# Shaping a minibinder against a bacterial phosphoesterase

An arginine on a surface loop is the most distinctive residue of the binding site on this target, a phosphoesterase from an Armatimonadota bacterium. It offers both a positive charge and a long hydrocarbon stem for packing. Nearby lie a short, largely nonpolar helix and a second loop. The binder has 63 residues and meets this surface with two helices.

Target sequence: MKIGIMADSHDNLPKIRAAMELFAREGVGLILHAGDFVAPFAVRAMHGAPCRVLAVFGNNDGERVGLAKAFEAIGEVHPRIATAEVDGKRIGMVHQDELVAPIAAGNAFDLLVYGHTHRLDIRREGQTLIINPGEVGGWLTAKCTLVTLDTEQMEPKVWEV

Starting binder sequence: QDDDLSDEENEQLFIEAYEYYKKNKKDPALAQAGFRAFLKWLITGDKKALRDFKRAYRKLKSQ

Predicted complex (target, then binder):
């Protein structure tokens, strides 16, 4: 399966829609969003998603009841950590970068996704592939990025949108 | 008491435990068991798992 990975979209509706179009073209079967949407209205920009969206809240997501309700149509959002299993691969996702190293030390996941820093990061810690997809919002770095991952080979590809 | 810590304080303790292990590198099986116990609490809210993590960390520090 190919999965789409995005984070830190910060109400940039045109870039969120561009991400959904890219994931559709690439045949993505699950989308991971590592948080910071920010408003419930931004979830509507994800209604073009080709598949379900699994998400966590970020530190700027203040209207959590409204976000959770908006997410019911397209997937799930979790308060601290989201987990999934795809093609036998164990997936974890948190927003906060400081939790990544200690979680990876537990060796519980094949993929661990995070956000918050707005900086692209693709590396391995032991057998865990760690991915920060960068920011979709582009407000801090001027680069709007996201990642697709082929779960059979565990091979990531970075896209600029 | 350990049970009185906020979620954020427990997360900071987890980060502290990792930094302690990284610096000292003793008993990796105990450290991993502790980190997995914290992860179980993070996922499920199981307070026994949180206590298991804290016990593992205290034992790690006593070495």
């Amino acid at each position: 399966m190919k999965i789409g990975i995005m984070a830190d979209s910060h109400d940039n509706l045109p870039k969120i829609r561009a991400a959904m179009e890219l994931f559709a073209r690439e045949g993505v079967g699950l989308i991971l969003h590592a948080g910071d949407f920010v408003a419930p209205f931004a979830v509507r920009a994800m209604h073009g998603a080709p598949c379900r969206v699994l998400a966590v809240f970020g530190n700027n997501d203040g209207e959590r009841v409204g976000l959770a309700k908006a997410f019911e149509a397209i997937g799930e959002v979790h308060p601290r950590i989201a987990t999934a299993e795809v093609d036998g691969k164990r997936i974890g996702m948190v927003h906060q970068d400081e939790l990544v190293a200690p979680i990876a030390a537990g060796n519980a996941f094949d993929l661990l996704v995070y956000g918050h820093t707005h900086r692209l990061d693709i590396r391995r810690e032991g057998q865990t592939l760690i991915i920060n997809p960068g920011e979709v919002g582009g407000w801090l770095t001027a680069k709007c990025t996201l990642v697709t991952l082929d779960t059979e080979q565990m091979e990531p590809k970075v896209w600029e949108v | 008491q350990d049970d009185d810590l906020s979620d954020e304080e427990n997360e900071q303790l987890f980060i502290e435990a990792y930094e302690y292990y990284k610096k000292n590198k003793k008993d990796p099986a105990l450290a991993q068991a502790g980190f997995r116990a914290f992860l179980k609490w993070l996922i499920t809210g199981d307070k026994k798992a949180l206590r298991d993590f804290k016990r593992a960390y205290r034992k790690l520090k006593s070495q």

All structures and binding effects here, however plausible, are computed rather than measured.

The binder's first helix reaches from that arginine, target Arg80, along the target helix at Glu98 to Gly106. Its second helix runs from the end of the target helix, past Phe109, to Arg80, Ile81 and Thr83. Each variant is made from and compared with the reference, the best design so far.

## Gln32Ser and Leu39Ala

On the binder's second helix, Gln32 rests against target Gly106, and Leu39 against Ile103 and Phe109. There is reason to expect that shortening both makes binding neither stronger nor weaker, and the reference stands.

Ser32 hydrogen-bonds to the backbone of target Ala105, while Ala39 only grazes Ala108. Binder Phe14 gains contact with Leu99, and Arg36 loses its hydrogen bond to Asn107. The gains and losses may cancel.

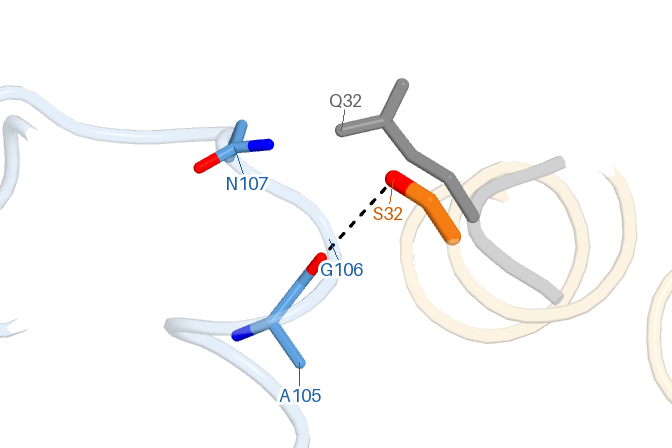
Gln32Ser is shown beside target Ala105, Gly106 and Asn107, with the old side chain gray, the new one orange and target residues blue. Here and below, any dashes link polar atoms that lie close in one sampled model; some don't hold up in repeat predictions, and the text doesn't count them.

## Leu42Val and Ile43Arg

Binder Leu42 packs against target Arg80 and Ile81, and its backbone hydrogen-bonds to Arg80. Its neighbor Ile43 touches Ile81 and Thr83. With both mutations, predicted binding deteriorates sharply, and the pair is dropped.

No reliable bound structure emerges. Valine has less reach and suits a helix less well, while arginine brings charge toward nonpolar Ile81. Either could be responsible.

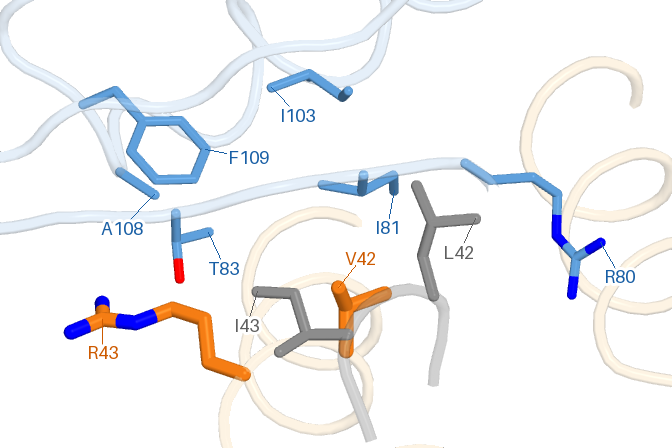
Leu42Val and Ile43Arg are shown with target Arg80, Ile81, Thr83 and Phe109.

## Leu42Tyr

Here the binder's leucine against target Arg80 and Ile81 changes alone. If this mutation were made, binding would probably improve, so the variant becomes the reference.

Tyr42 keeps both packing partners and also reaches target Leu99, although the backbone hydrogen bond is no longer seen. The larger ring plausibly bridges the loop and the helix, covering surface that leucine cannot reach.

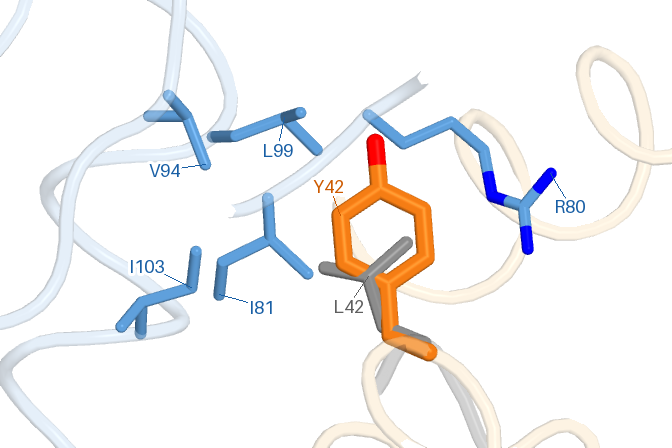
Leu42Tyr is shown with target Arg80, Ile81, Val94, Leu99 and Ile103.

## Asp7Ser and Phe14Tyr

On the binder's first helix, Asp7 forms a salt bridge with target Arg80, and Phe14 now covers Leu99, Pro102 and Ile103. The predicted verdict is an equivalent binder, and neither mutation is kept.

Ser7 still touches Arg80, while binder Glu8 and Glu11 form salt bridges to it, apparently standing in for the aspartate. Tyr14 loses Leu99 but keeps Pro102 and Ile103 and hydrogen-bonds to their backbone. Such bonds may bring little net gain, since they replace bonds to water.

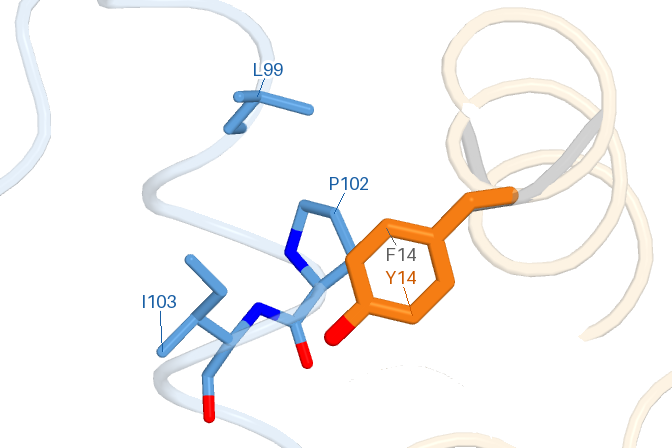
Phe14Tyr is shown with target Leu99, Pro102 and Ile103.

## Ile15Leu and Tyr42Pro

Binder Ile15 lies against target Glu98 and Leu99, and Tyr42 spans Arg80, Ile81 and Leu99. Put simply, these mutations are predicted to make the binder hold far less tightly, and they are discarded.

Leu15 keeps the same partners, but Pro42 retains only Ile81. Binder Leu39 also loses Phe109, and Ile43 loses Ile81. Proline cannot donate a helical backbone hydrogen bond, so distortion of the second helix is the likelier cause, though it is not tested alone.

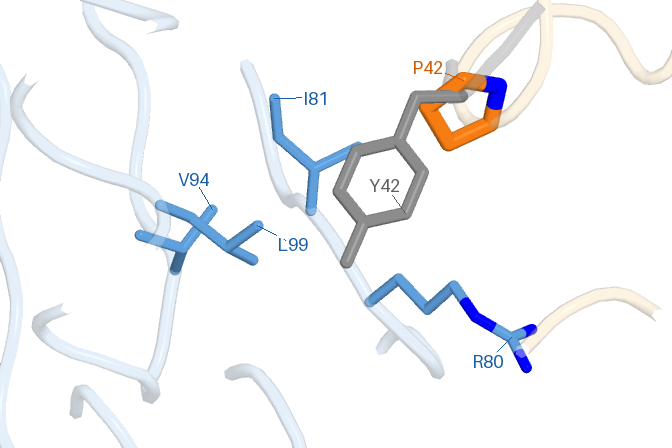
Tyr42Pro is shown with target Arg80, Ile81, Val94 and Leu99.

## Ile15Asn

This mutation puts a polar amide in place of the binder's isoleucine against target Glu98 and Leu99. The resulting interface is likely far worse than that of the reference, so Ile15 stays.

The model finds no convincing placement for the binder. Asparagine probably pays to shed its water without forming compensating bonds, and it is also a weaker helix former.

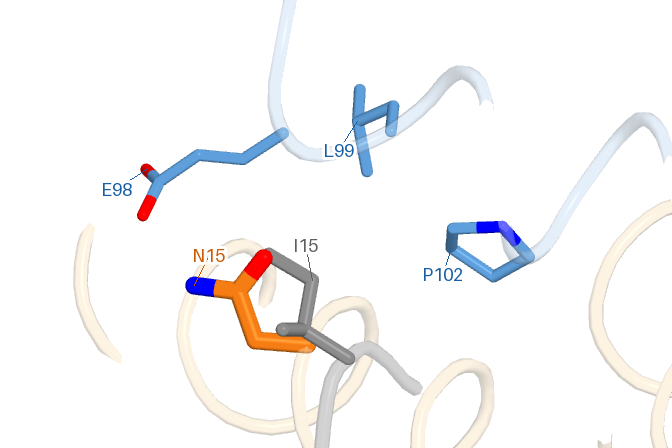
Ile15Asn is laid onto the earlier design's pose beside target Glu98, Leu99 and Pro102.

## Lys25Ser and Phe35Leu

Binder Lys25 sits in a loop without lasting target contact, while Phe35, on the second helix, packs against target Ala105. There is reason to expect that this pair makes binding stronger, and both enter the reference.

Ser25 remains clear of the target, and Leu35 still meets Ala105, so the contacts do not explain the gain. Leucine may fit more easily, or serine may favor the loop's shape.

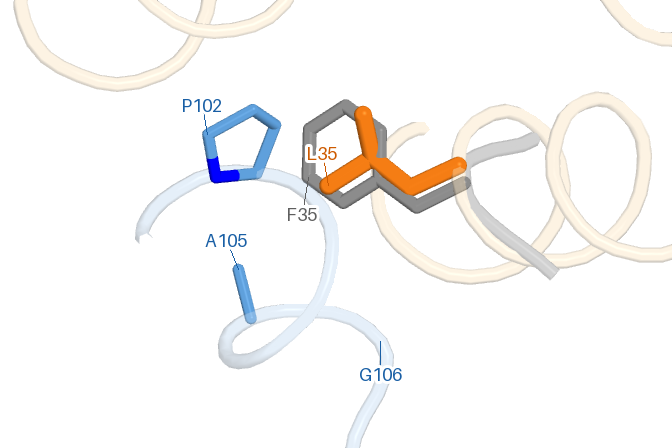
Phe35Leu is shown with target Pro102, Ala105 and Gly106.

## Phe14Lys and Arg36Tyr

Binder Phe14 covers target Leu99, Pro102 and Ile103. Arg36 touches Gly106 and hydrogen-bonds to the backbone of Gly106 and Asn107. After these mutations, computed binding deteriorates greatly, and the reference is unchanged.

No dependable complex is obtained. Lysine would place charge on a nonpolar patch, and tyrosine cannot reproduce arginine's array of hydrogen-bond donors. Their separate costs are unknown.

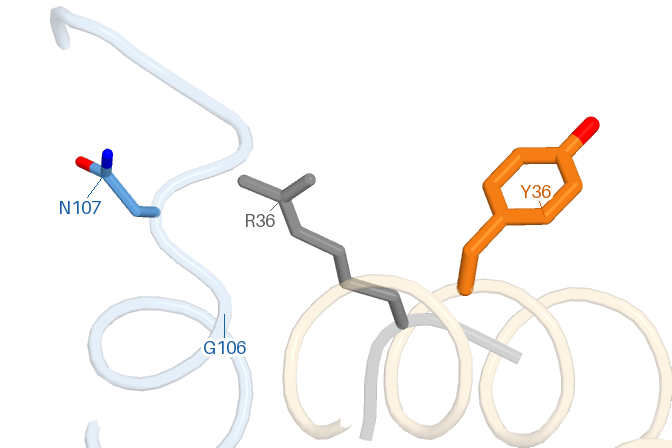
Arg36Tyr is shown with target Gly106 and Asn107.

## Leu35Phe and Tyr42Leu

These mutations restore two starting residues, replacing binder Leu35 at target Ala105 and Tyr42 at Arg80, Ile81 and Leu99. If both were made, binding would probably be severely compromised, so Leu35 and Tyr42 remain.

Phe35 still touches Ala105, but Leu42 falls short of Leu99, and binder Gln32 loses a hydrogen bond to the Ala105 backbone. The result agrees with the earlier predicted benefit of Tyr42 and suggests that Ser25 cannot sustain the gains alone.

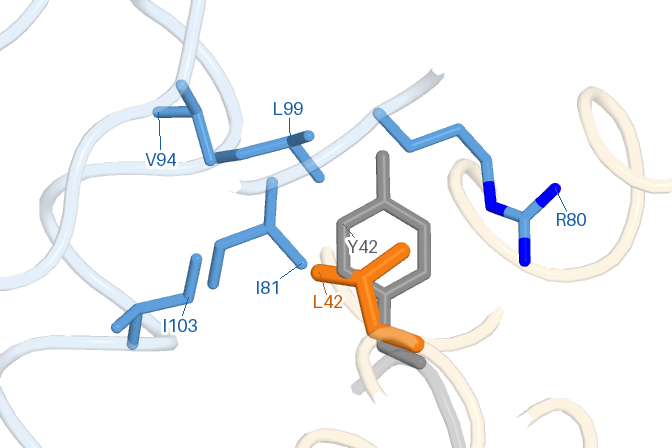
Tyr42Leu is shown with target Arg80, Ile81, Val94, Leu99 and Ile103.

## Tyr18His and Leu39Ile

Binder Tyr18, on the first helix, packs against target Ala101, Pro102 and Ala105, while Leu39 meets Ile103 and Phe109. The predicted verdict is an improved binder, and both mutations are carried forward.

His18 keeps Ala101 and Pro102 but gives up Ala105. Ile39 retains both of leucine's partners and adds Ala108. Its different branching may suit this hollow better, although the smaller ring at 18 could equally contribute.

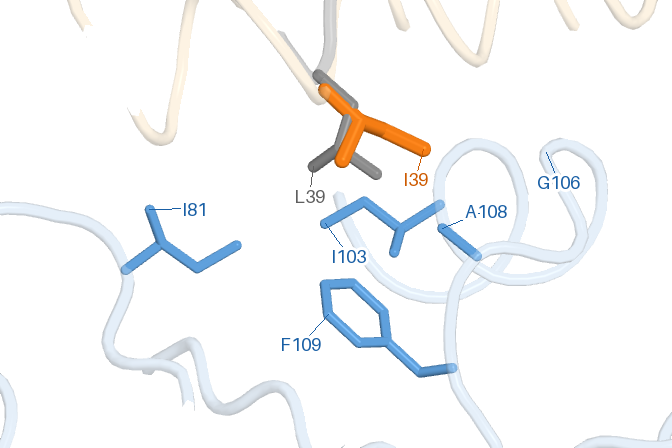
Leu39Ile is shown with target Ile81, Ile103, Gly106, Ala108 and Phe109.

## Glu11Met

Binder Glu11, on the first helix, leans against target Leu99. Put simply, methionine here is expected to leave the binder holding about as tightly as before, and the glutamate is retained.

Met11 also touches Leu99, and the backbone of binder Trp41 gains a hydrogen bond to Arg80. Glutamate's hydrocarbon stem may already supply the packing this position can offer.

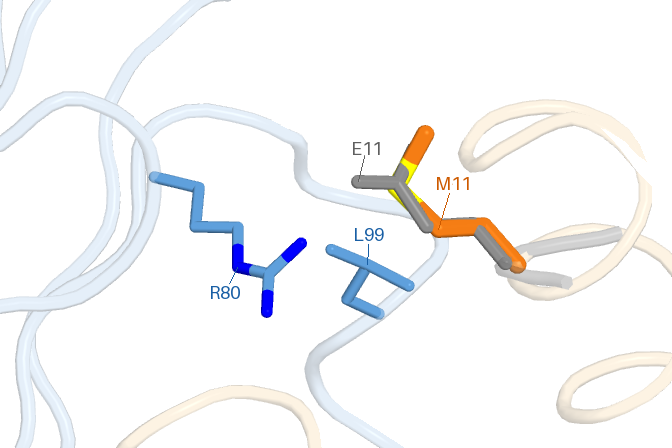
Glu11Met is shown with target Arg80 and Leu99.

## His18Ile and Tyr42Leu

Both mutations remove a ring from the binder: His18 lies on target Ala101 and Pro102, and Tyr42 on Arg80, Ile81 and Leu99. This variant's interface is likely much poorer than the reference's, and it is set aside.

Its bound position cannot be modelled with confidence. Losing the tyrosine's reach is a plausible cause, given the other results at 42, so the effect of Ile18 remains unresolved.

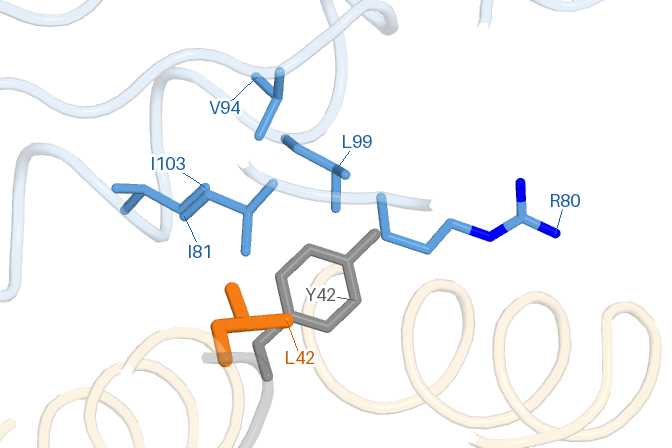
Tyr42Leu is shown among target Arg80, Ile81, Val94, Leu99 and Ile103.

## Ile15Val

This mutation trims one carbon from binder Ile15, which touches target Glu98 and Leu99. There is reason to expect that it leaves binding essentially unchanged, and the reference keeps isoleucine.

Val15 contacts only Glu98, yet losing Leu99 appears to cost little. Set beside the asparagine variant, this suggests that nonpolar character matters more here than exact size.

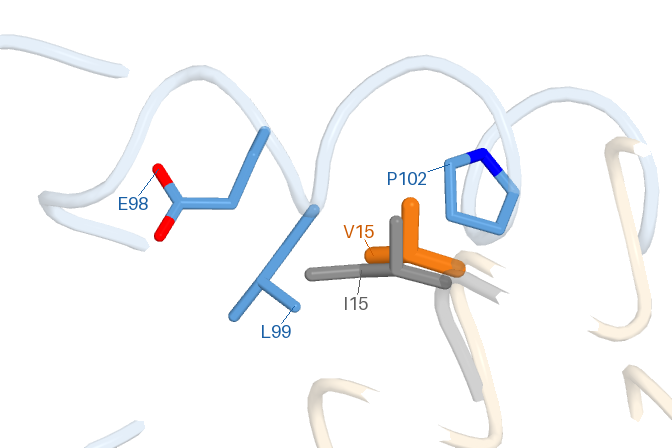
Ile15Val is shown with target Glu98, Leu99 and Pro102.

## Glu11Arg and Phe14Met

Binder Glu11 and Phe14 both touch target Leu99, and Phe14 also covers Pro102 and Ile103. Predicted binding deteriorates after these mutations, and neither is adopted.

Arg11 still meets Leu99, but Met14 keeps only Pro102. Binder Trp41 gains packing and a backbone hydrogen bond with Arg80, apparently too little to compensate. The loss may reflect the missing ring, the new positive charge near Arg80, or both.

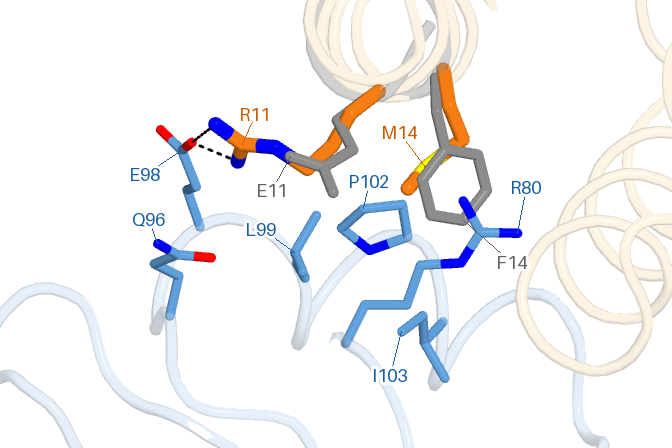
Phe14Met and Glu11Arg are shown with target Arg80, Glu98, Leu99, Pro102 and Ile103.

## Ile43Ser

Binder Ile43 rests on target Ile81 and Thr83. If it were changed to serine, binding would probably be little affected, so the reference stands.

Ser43 only brushes those residues, while binder Asp7 gains packing against Arg80. Position 43 seems to be an edge contact whose bulk is dispensable.

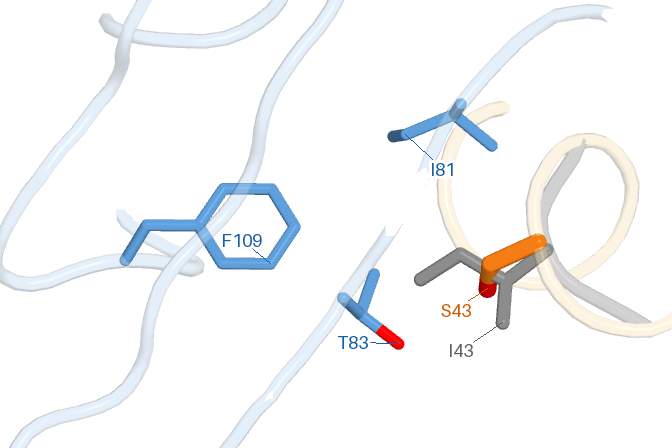
Ile43Ser is shown with target Ile81, Thr83 and Phe109.

## Glu11Met and Ile39Trp

Binder Glu11 touches target Leu99, and Ile39 nestles among Ile103, Ala108 and Phe109. The predicted verdict is a badly impaired binder, and the pair is rejected.

No credible binding arrangement is found. Because Glu11Met alone has little predicted effect, tryptophan is the probable cause, its double ring presumably too large for the hollow.

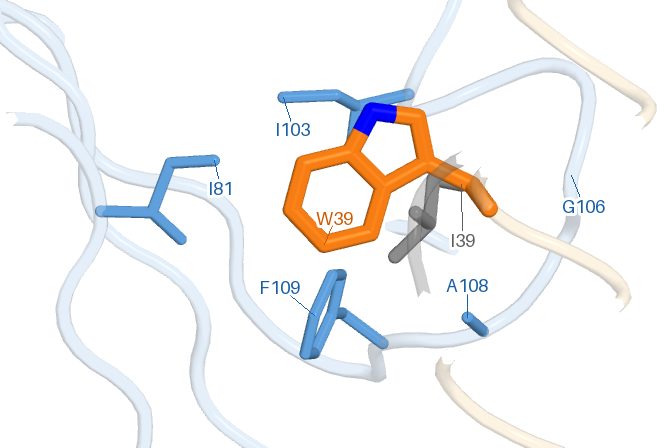
Ile39Trp is shown with target Ile81, Ile103, Gly106, Ala108 and Phe109.

## The resulting design

The best design carries Tyr18His, Lys25Ser, Phe35Leu, Leu39Ile and Leu42Tyr. Its interface is modelled with confidence, and it is predicted to bind far better than the starting binder.

Final binder sequence: QDDDLSDEENEQLFIEAHEYYKKNSKDPALAQAGLRAFIKWYITGDKKALRDFKRAYRKLKSQ

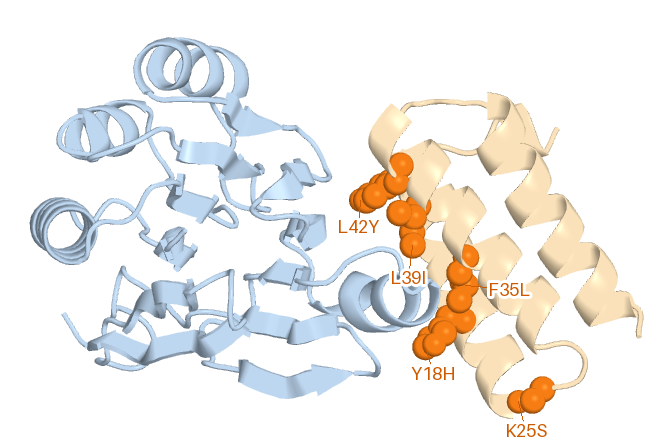
The whole final complex is shown with the target pale blue, the binder pale orange and the side chains that differ from the start as orange spheres.

## What this target wants

The predictions favor a largely nonpolar binder face over target Ile81, Leu99, Pro102, Ile103 and Phe109. The clearest preferences are tyrosine at binder position 42, bridging Arg80, Ile81 and Leu99, and a nonpolar residue such as isoleucine or valine at 15. Variants with paired mutations also point toward an aromatic ring at 14 and a moderately sized aliphatic residue at 39. His18 and Leu35 accompany predicted gains, though neither is tested alone.

At the rim, the best model keeps an acid near target Arg80, and binder Gln32 and Arg36 bond to the backbone from Ala105 to Asn107, although Arg36 lies near the like charge of target Arg90. Binder positions 11 and 43 tolerate methionine and serine, respectively.

The predictions argue against asparagine at 15, tryptophan at 39 and a return to leucine at 42. With less certainty, they also discourage proline or valine at 42 and lysine or methionine at 14.